Biochemist: Which surface does this minibinder cover? The target is a DUF3168 domain-containing protein from unclassified Bacteroidota, and the binder has 79 residues.

Target: MKRIYEGVAKLIQDNVFEIAWIDQDTGQLEYYTLRPGLDFPAALIDVSYTDCQNNGAGQEQRCTVEINVRLVFEVWSEANMAAPESVRDLALSFYDIIDKVRLALHARKIATGEVLYRTSVRPERREDGLKVFNMSFRCKTTEK

Starting binder: SDAEEIARLQVEIEALVPEVKRLVEATDGSESALALFIVTVYFALRPGDPASYRKGVRRLRRAVRFLRRKLREQEAARQ

Here is the predicted structure of the unmutated complex.
């Protein structure tokens, strides 16, 4: 799991300079008082093994790995007017960042050789002024 | 002093922002992603302390390094 997380994090870090914070998803969006202790936009990564099957060779297993990337944006009506040169629609900007993350990850090999395929993108409804998109990926790995 | 450091960092931010914009254009990058990035950098300066400004400069420098690498890769691919 650690190497899958690190591989995904590195692909985002190396290919999407707009992402300011990359971390494990440990509940930062659920358990905070005033605001999450993150820089935005953030990518919060969760890795799980969902189907581990014995590979007939003793202790070896072939596993399906599910990876969820929460892309987290602050929404600023005042910030749209504070940027010196920005008059752009901020909602379209979110989609462009989401697409950059897709391009960094979908059909790409992480350092340990697993290839990631995107399975879904879903907005996450919230009441706290954050805009969040859940981008899910899958790969296969062999545990020895 | 803090005020002197912030003033120096502000000058650097003002120099780096146009460079990022030029590089995004030169690499045929997304203008809307750039707008979000710039808004995010400036909003993060609001605490008004040196650490926030150092972070802003670090983000802009990282963007410049990334975009310069991307530009070199695009130029190499045309040859």
């Amino acid at each position: 799991m650690k190497r899958i997380y690190e591989g995904v994090a590195k692909l985002i870090q190396d290919n999407v300079f707009e992402i300011a914070w990359i971390d494990q998803d440990t509940g930062q969006l659920e358990y905070y008082t005033l605001r999450p202790g993150l820089d935005f936009p953030a990518a919060l990564i969760d890795v799980s093994y969902t189907d581990c099957q014995n590979n007939g060779a003793g202790q070896e297993q072939r596993c399906t790995v599910e990876i969820n990337v929460r892309l987290v944006f602050e929404v600023w009506s005042e910030a749209n007017m504070a940027a010196p040169e920005s008059v752009r629609d901020l909602a379209l900007s979110f989609y462009d960042i989401i697409d950059k993350v897709r391009l960094a990850l979908h059909a790409r090999k992480i350092a340990t050789g697993e290839v990631l395929y995107r399975t879904s993108v879903r907005p996450e409804r919230r009441e706290d002024g954050l805009k969040v998109f859940n981008m899910s990926f899958r790969c296969k790995t062999t545990e020895k | 002093s803090d005020a002197e450091e912030i003033a120096r960092l502000q000058v650097e931010i003002e120099a780096l922002v146009p460079e990022v914009k030029r590089l995004v254009e030169a690499t045929d990058g997304s203008e809307s992603a750039l707008a979000l990035f710039i808004v995010t950098v400036y909003f993060a300066l609001r605490p008004g302390d040196p650490a926030s400004y150092r972070k802003g400069v670090r983000r802009l420098r990282r963007a410049v390094r990334f975009l310069r690498r991307k530009l070199r890769e695009q130029e190499a691919a045309r040859q």

Structural biologist: Its second and third helices lie across the target's loop around F17, a nonpolar patch including P41 and W76, and the helix carrying S93 and D96. Every structure and binding outcome here comes from a model, not a measurement. Each mutant is built on the incumbent, the best design so far, and compared with it.

Biochemist: Do R46Q and R59K cost us anything in binding?

Structural biologist: Yes, predicted binding falls sharply, and no reliable pose emerges. Binder R46 has no steady contact, but R59 rests on target A20 and hydrogen-bonds to the target's F40 backbone. Lysine keeps the charge but may not replace arginine's broad hydrogen-bonding group.

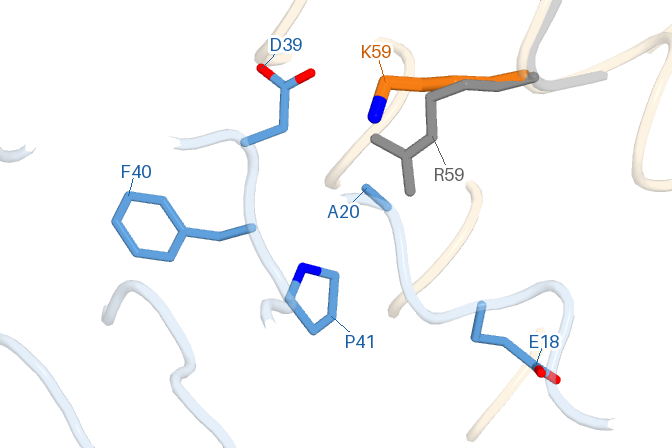
R59K near target A20 and F40, with the old side chain gray, the new one orange and target residues blue. Each close-up shows one of several predicted models, with close polar atoms joined by dashes; the text goes by what most predictions agree on, which may be fewer bonds.

Biochemist: Assess whether S32R with A35R damages binding.

Structural biologist: It doesn't; predicted binding is stable. Binder R32 turns serine's hydrogen bond to target D96 into a salt bridge, and R35 forms another with target D89. Exposed salt bridges may barely repay the water they displace. The starting design stays.

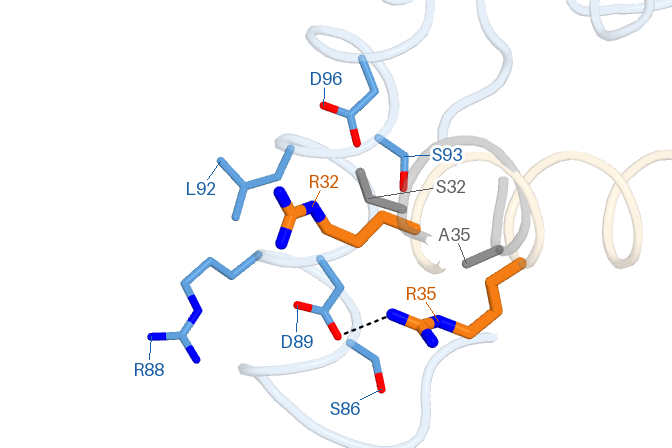
S32R and A35R near target D89, L92, S93 and D96.

Biochemist: Do T40S and R62Y make a better or a worse binder?

Structural biologist: A better one in the prediction, and our new incumbent. Binder S40 keeps target W76 but gives up target P41, which binder L36 picks up. In helix 3, Y62 retains the packing on target F17 and the bond to the target's Q13 backbone, while losing arginine's other backbone bonds. Ring against ring may compensate, but neither mutation is tested alone.

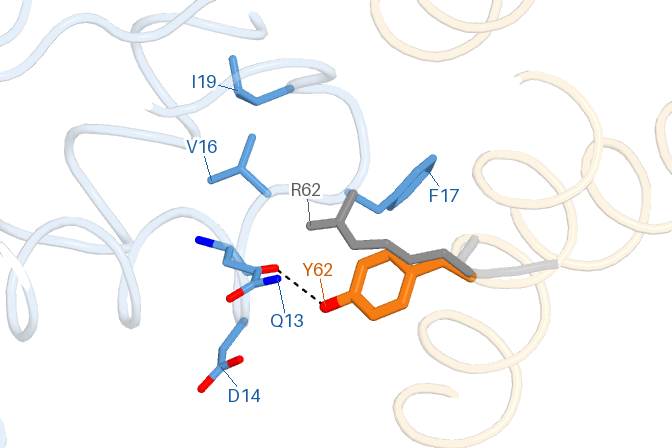
R62Y near target Q13, F17 and I19.

Biochemist: What would you expect L36I and R59V to do to binding?

Structural biologist: Probably weaken it greatly; the model cannot place this mutant confidently. Binder L36 fits among target P41, F73, S93, F94 and I97, where isoleucine's earlier branch may be awkward. Valine at 59 also cannot make the bond arginine now has to the target's E18 backbone. Either could be responsible.

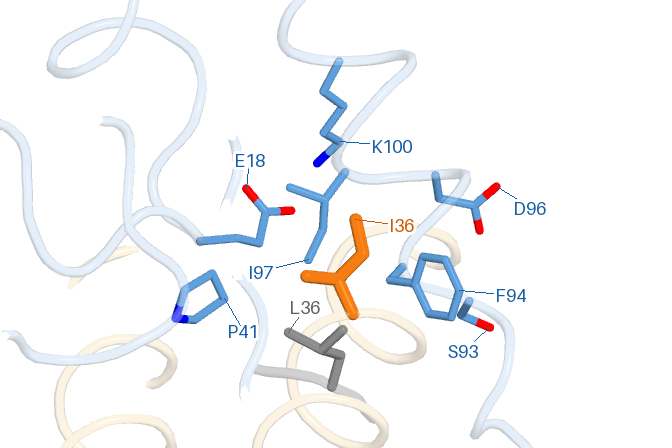
L36I near target P41, S93, F94 and I97.

Biochemist: Is there a cost to S30G with F66R?

Structural biologist: Yes, the model loses binding. Glycine removes the binder loop's hydrogen bond to target D96. Binder R66 bonds to the target's D14 backbone but abandons phenylalanine's packing on target N15 and F17, which suggests that nonpolar coverage is worth more there.

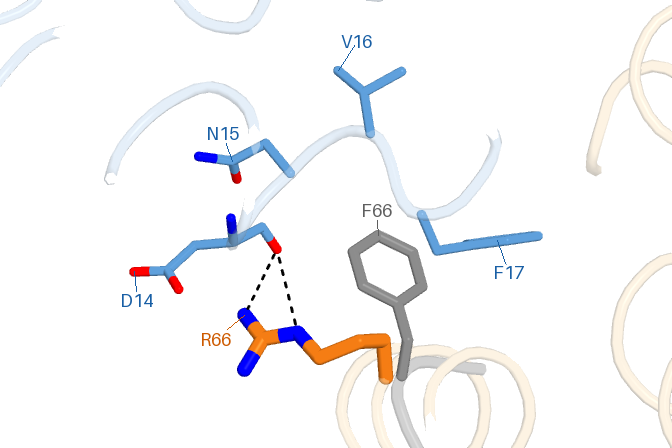
F66R near target D14, N15 and F17.

Biochemist: Assess whether S30T, S40D and Y42W damage binding.

Structural biologist: They do; predicted binding suffers badly. Binder T30 touches target D96 without serine's hydrogen bond, and W42 loses tyrosine's hold on target A83 and P84. Binder D40 leaves target W76 and brings a negative charge near target E74, so repulsion probably adds to those losses.

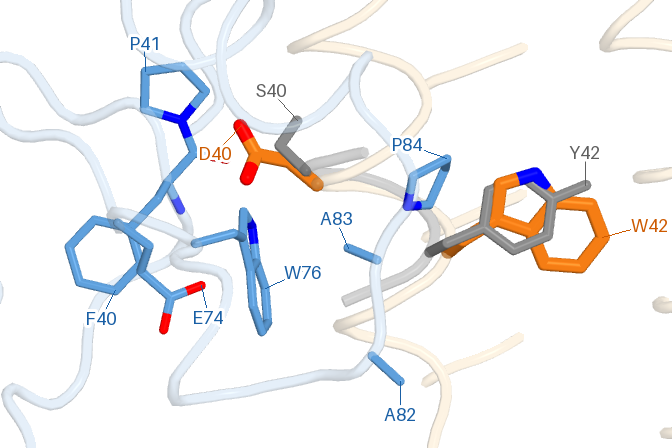
S40D and Y42W near target E74, W76, A83 and P84.

Biochemist: Better or worse with K21L and V39L?

Structural biologist: Far worse, as modelled. Leucine at 21 removes helix 1's salt bridge to target E85. Binder L39 keeps target W76 and adds target M81 and V87, yet the extra contact doesn't rescue the pair. The lost bridge or crowding at 39 could explain it.

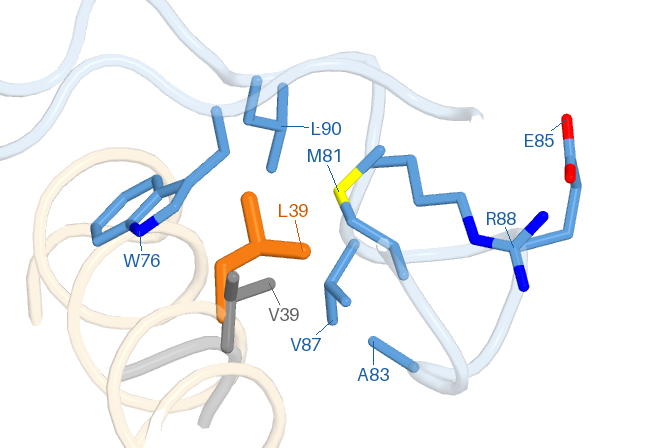
V39L near target W76, M81 and V87.

Biochemist: What do you expect from I38L and Y62Q?

Structural biologist: Much weaker predicted binding. Binder I38 only grazes target E85, so there is little contact to lose. Binder Q62, however, keeps neither tyrosine's bond to the target's Q13 backbone nor its packing on target F17. Glutamine may be too short for both jobs.

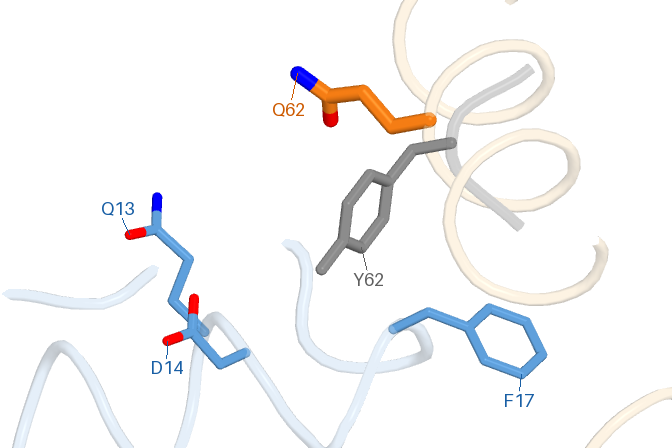
Y62Q near target Q13, D14 and F17.

Biochemist: Do Y42R, F43Y and L67V cost us anything?

Structural biologist: Yes, computed binding drops. Binder R42 loses target A83 and P84, and Y43 keeps target W76 but loses target N80 and M81. Binder V67 still touches target F17. Thinner packing along helix 2 is a plausible cause.

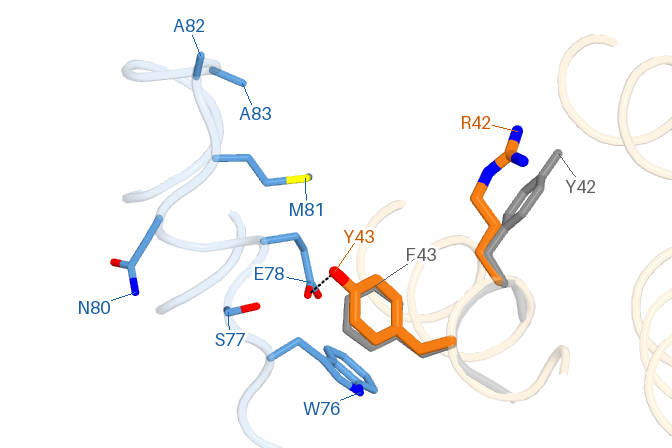
F43Y and Y42R near target W76, N80, M81 and A83.

Biochemist: Assess whether S32Q with I38A does damage.

Structural biologist: It does; predicted binding suffers severely, with no trustworthy pose. Binder S32 touches target S93 and bonds to target D96, but arginine was tolerated there, so size alone is a poor explanation. Alanine at 38 might undermine the binder's own packing; the contacts don't settle it.

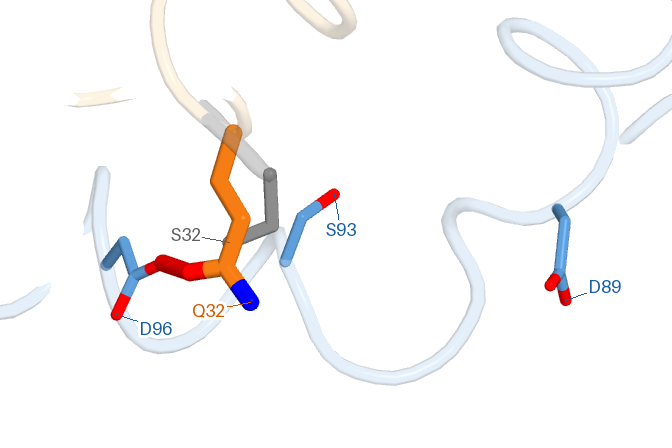
S32Q near target D89, S93 and D96.

Biochemist: Is the binder better or worse with E31Q and F43R?

Structural biologist: Better, the model says, and both are carried forward. Binder R43 gives up target N80 and M81, but still lies against target W76 and adds a salt bridge to target E74. Arginine suits an aromatic ring with an acid nearby. Position 31 has no steady contact either way, though shedding its negative charge may help against this acidic surface.

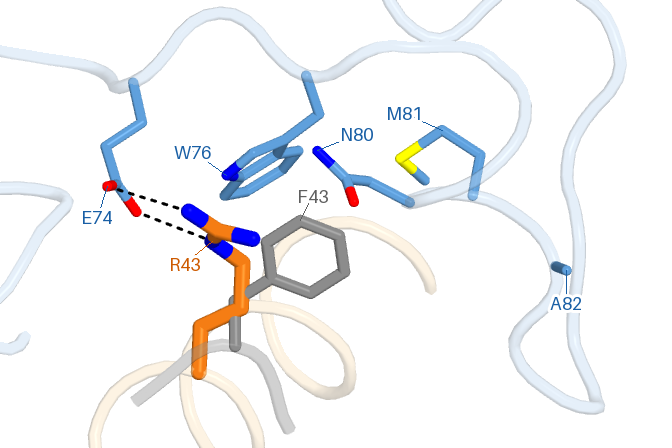
F43R near target E74, W76, N80 and M81.

Biochemist: What should A35V and A44V do to binding?

Structural biologist: Probably weaken it, by the prediction. Binder position 35 trades nonpolar target V87 for charged D89, a poorer partner for valine, while 44 still just brushes target D39. Binder R43 also ends up near the target's R35, so a small shift may be bringing like charges together.

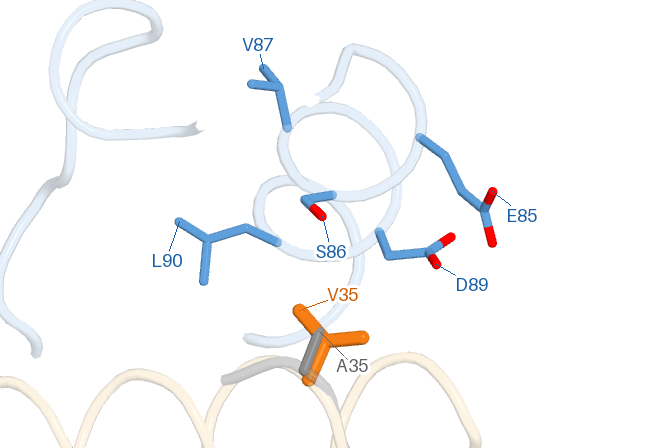
A35V near target V87 and D89.

Biochemist: Do S32R, Y62R and F66I cost any binding?

Structural biologist: No, predicted binding gains, making this the incumbent. Binder R32 salt-bridges target D96 and packs against target L92 and S93. The restored R62 bonds to the target backbone at Q13, V16, F17 and I19, fitting a loop whose carbonyls can accept arginine's hydrogen bonds. Binder I66 covers target D14, N15 and F17, and binder R69 bonds to D14 and N15. Some contacts elsewhere lapse, and no single mutation can take the credit.

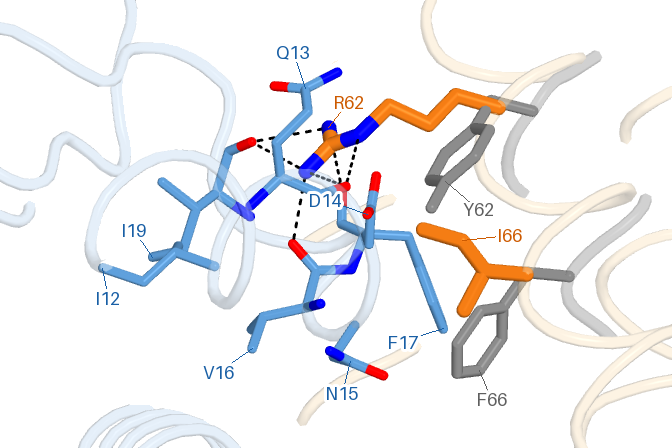
Y62R and F66I near target Q13, D14, N15, V16, F17 and I19.

Biochemist: Assess whether R32T and R43A hurt binding.

Structural biologist: They do; modelled binding suffers. Binder T32 reduces the salt bridge with target D96 to a hydrogen bond and loses target L92. Binder R43, by now just packing on target W76, becomes an alanine that scarcely reaches it. Both positions seem to lose useful length and charge.

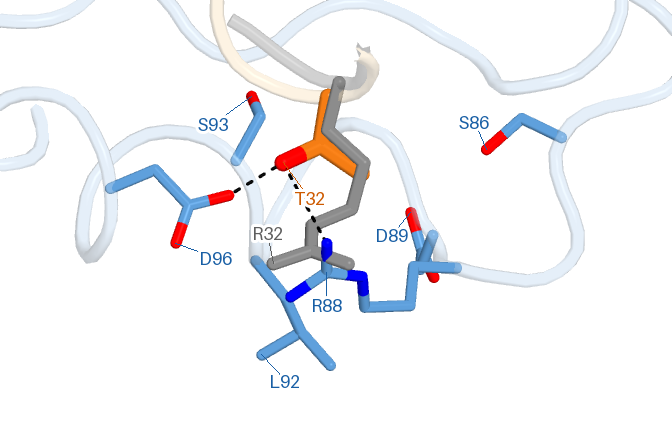
R32T near target L92, S93 and D96.

Biochemist: Better or worse with R62Q and L67F?

Structural biologist: Far worse in the prediction, with no dependable pose. Glutamine is unlikely to reproduce binder R62's bonds to the target loop, and phenylalanine at 67 may crowd target F17. Both mutants with Q62 fare badly, which points to that residue without isolating it.

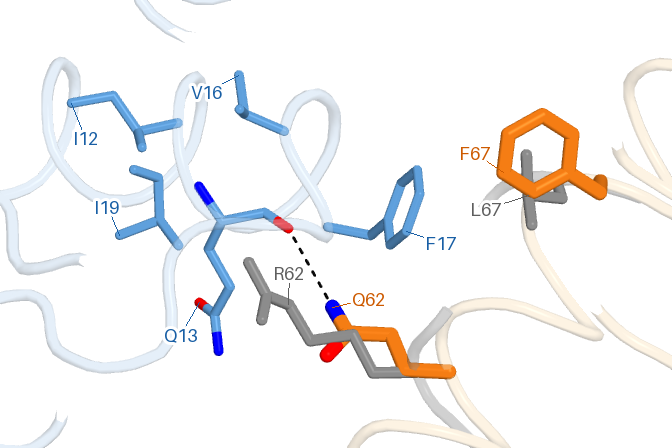
R62Q and L67F near target Q13, V16, F17 and I19.

Biochemist: What would you expect of V24I and R59H?

Structural biologist: Probably weaker binding, according to the model. Binder I24 packs more fully on target F17 and H59 keeps target A20, although binder L36 loses target W76. The contacts explain little; losing positive charge near target E18 and D39 may matter, but that couldn't account for the earlier lysine mutant.

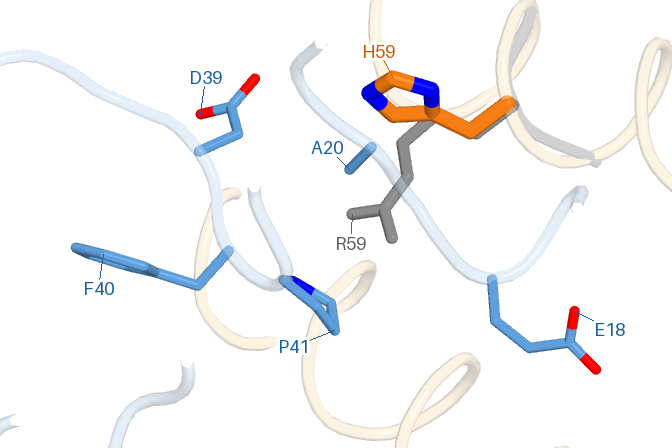
R59H near target E18, A20 and D39.

Biochemist: Do V39Q and I66L cost us anything?

Structural biologist: Yes, predicted binding declines. Binder Q39 still meets target W76, but puts a polar amide against the ring. Binder L66 loses target N15, and binder R62 loses its bond to the target's V16 backbone, suggesting that side-chain shape matters along this loop.

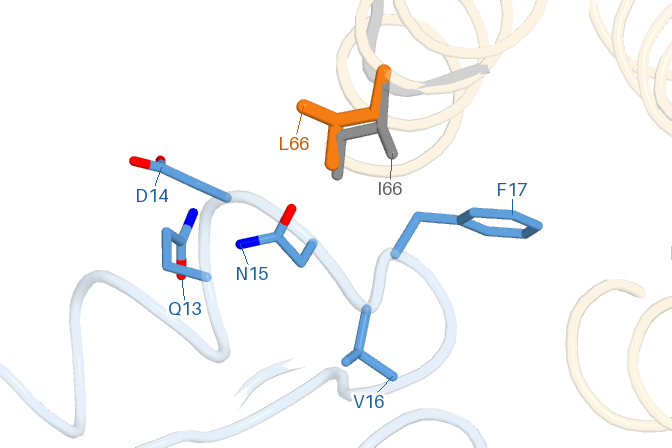
I66L near target D14, N15 and F17.

Biochemist: Assess whether D28G with V39A damages binding.

Structural biologist: It doesn't; computed binding is stable, and the incumbent stays. Binder loop position 28 has no steady contact before or after, and A39 still reaches target W76, so a small side chain appears sufficient.

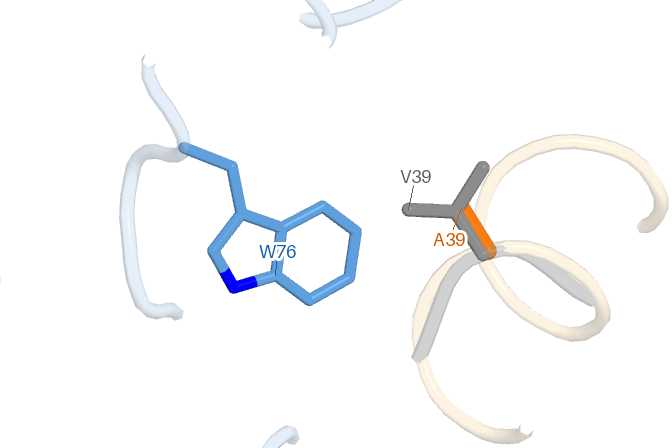
V39A near target W76.

Biochemist: Which design comes out best?

Structural biologist: The one carrying E31Q, S32R, T40S, F43R and F66I, with its original R62 restored. It is predicted to bind far better than the start, with a confidently modelled interface.

Final binder: SDAEEIARLQVEIEALVPEVKRLVEATDGSQRALALFIVSVYRALRPGDPASYRKGVRRLRRAVRILRRKLREQEAARQ

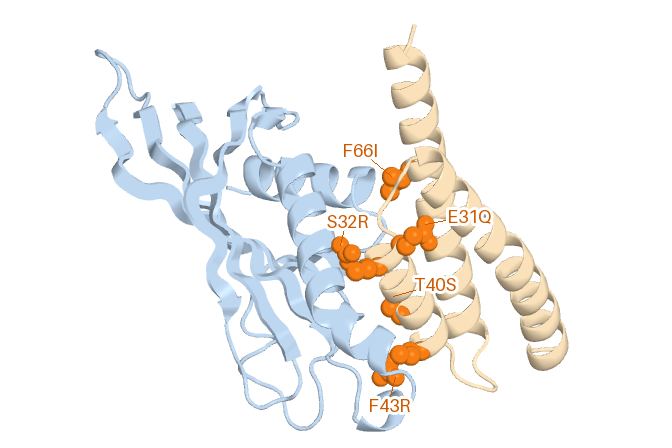
The whole final complex, with the target pale blue, the binder pale orange and side chains that differ from the start as orange spheres.

Biochemist: So what does this target want from a binder?

Structural biologist: The predictions favor a nonpolar center edged with positive charge, though the mutations all come in combinations. Binder L36 fills the patch at target P41, W76, F94 and I97, while binder F37, A63, I66 and L67 surround target F17. Position 62 needs reach to the target loop's backbone, from arginine or tyrosine. Binder S30 and R32 engage target D96, binder R43 covers target W76, binder K55 pairs with target D39, and binder R59 rests on target A20.

They favor keeping binder positions 35, 39 and 40 small. They disfavor an acid near target E74, glutamine at binder 62, replacing binder R59, and casual swaps between leucine and isoleucine at the interface.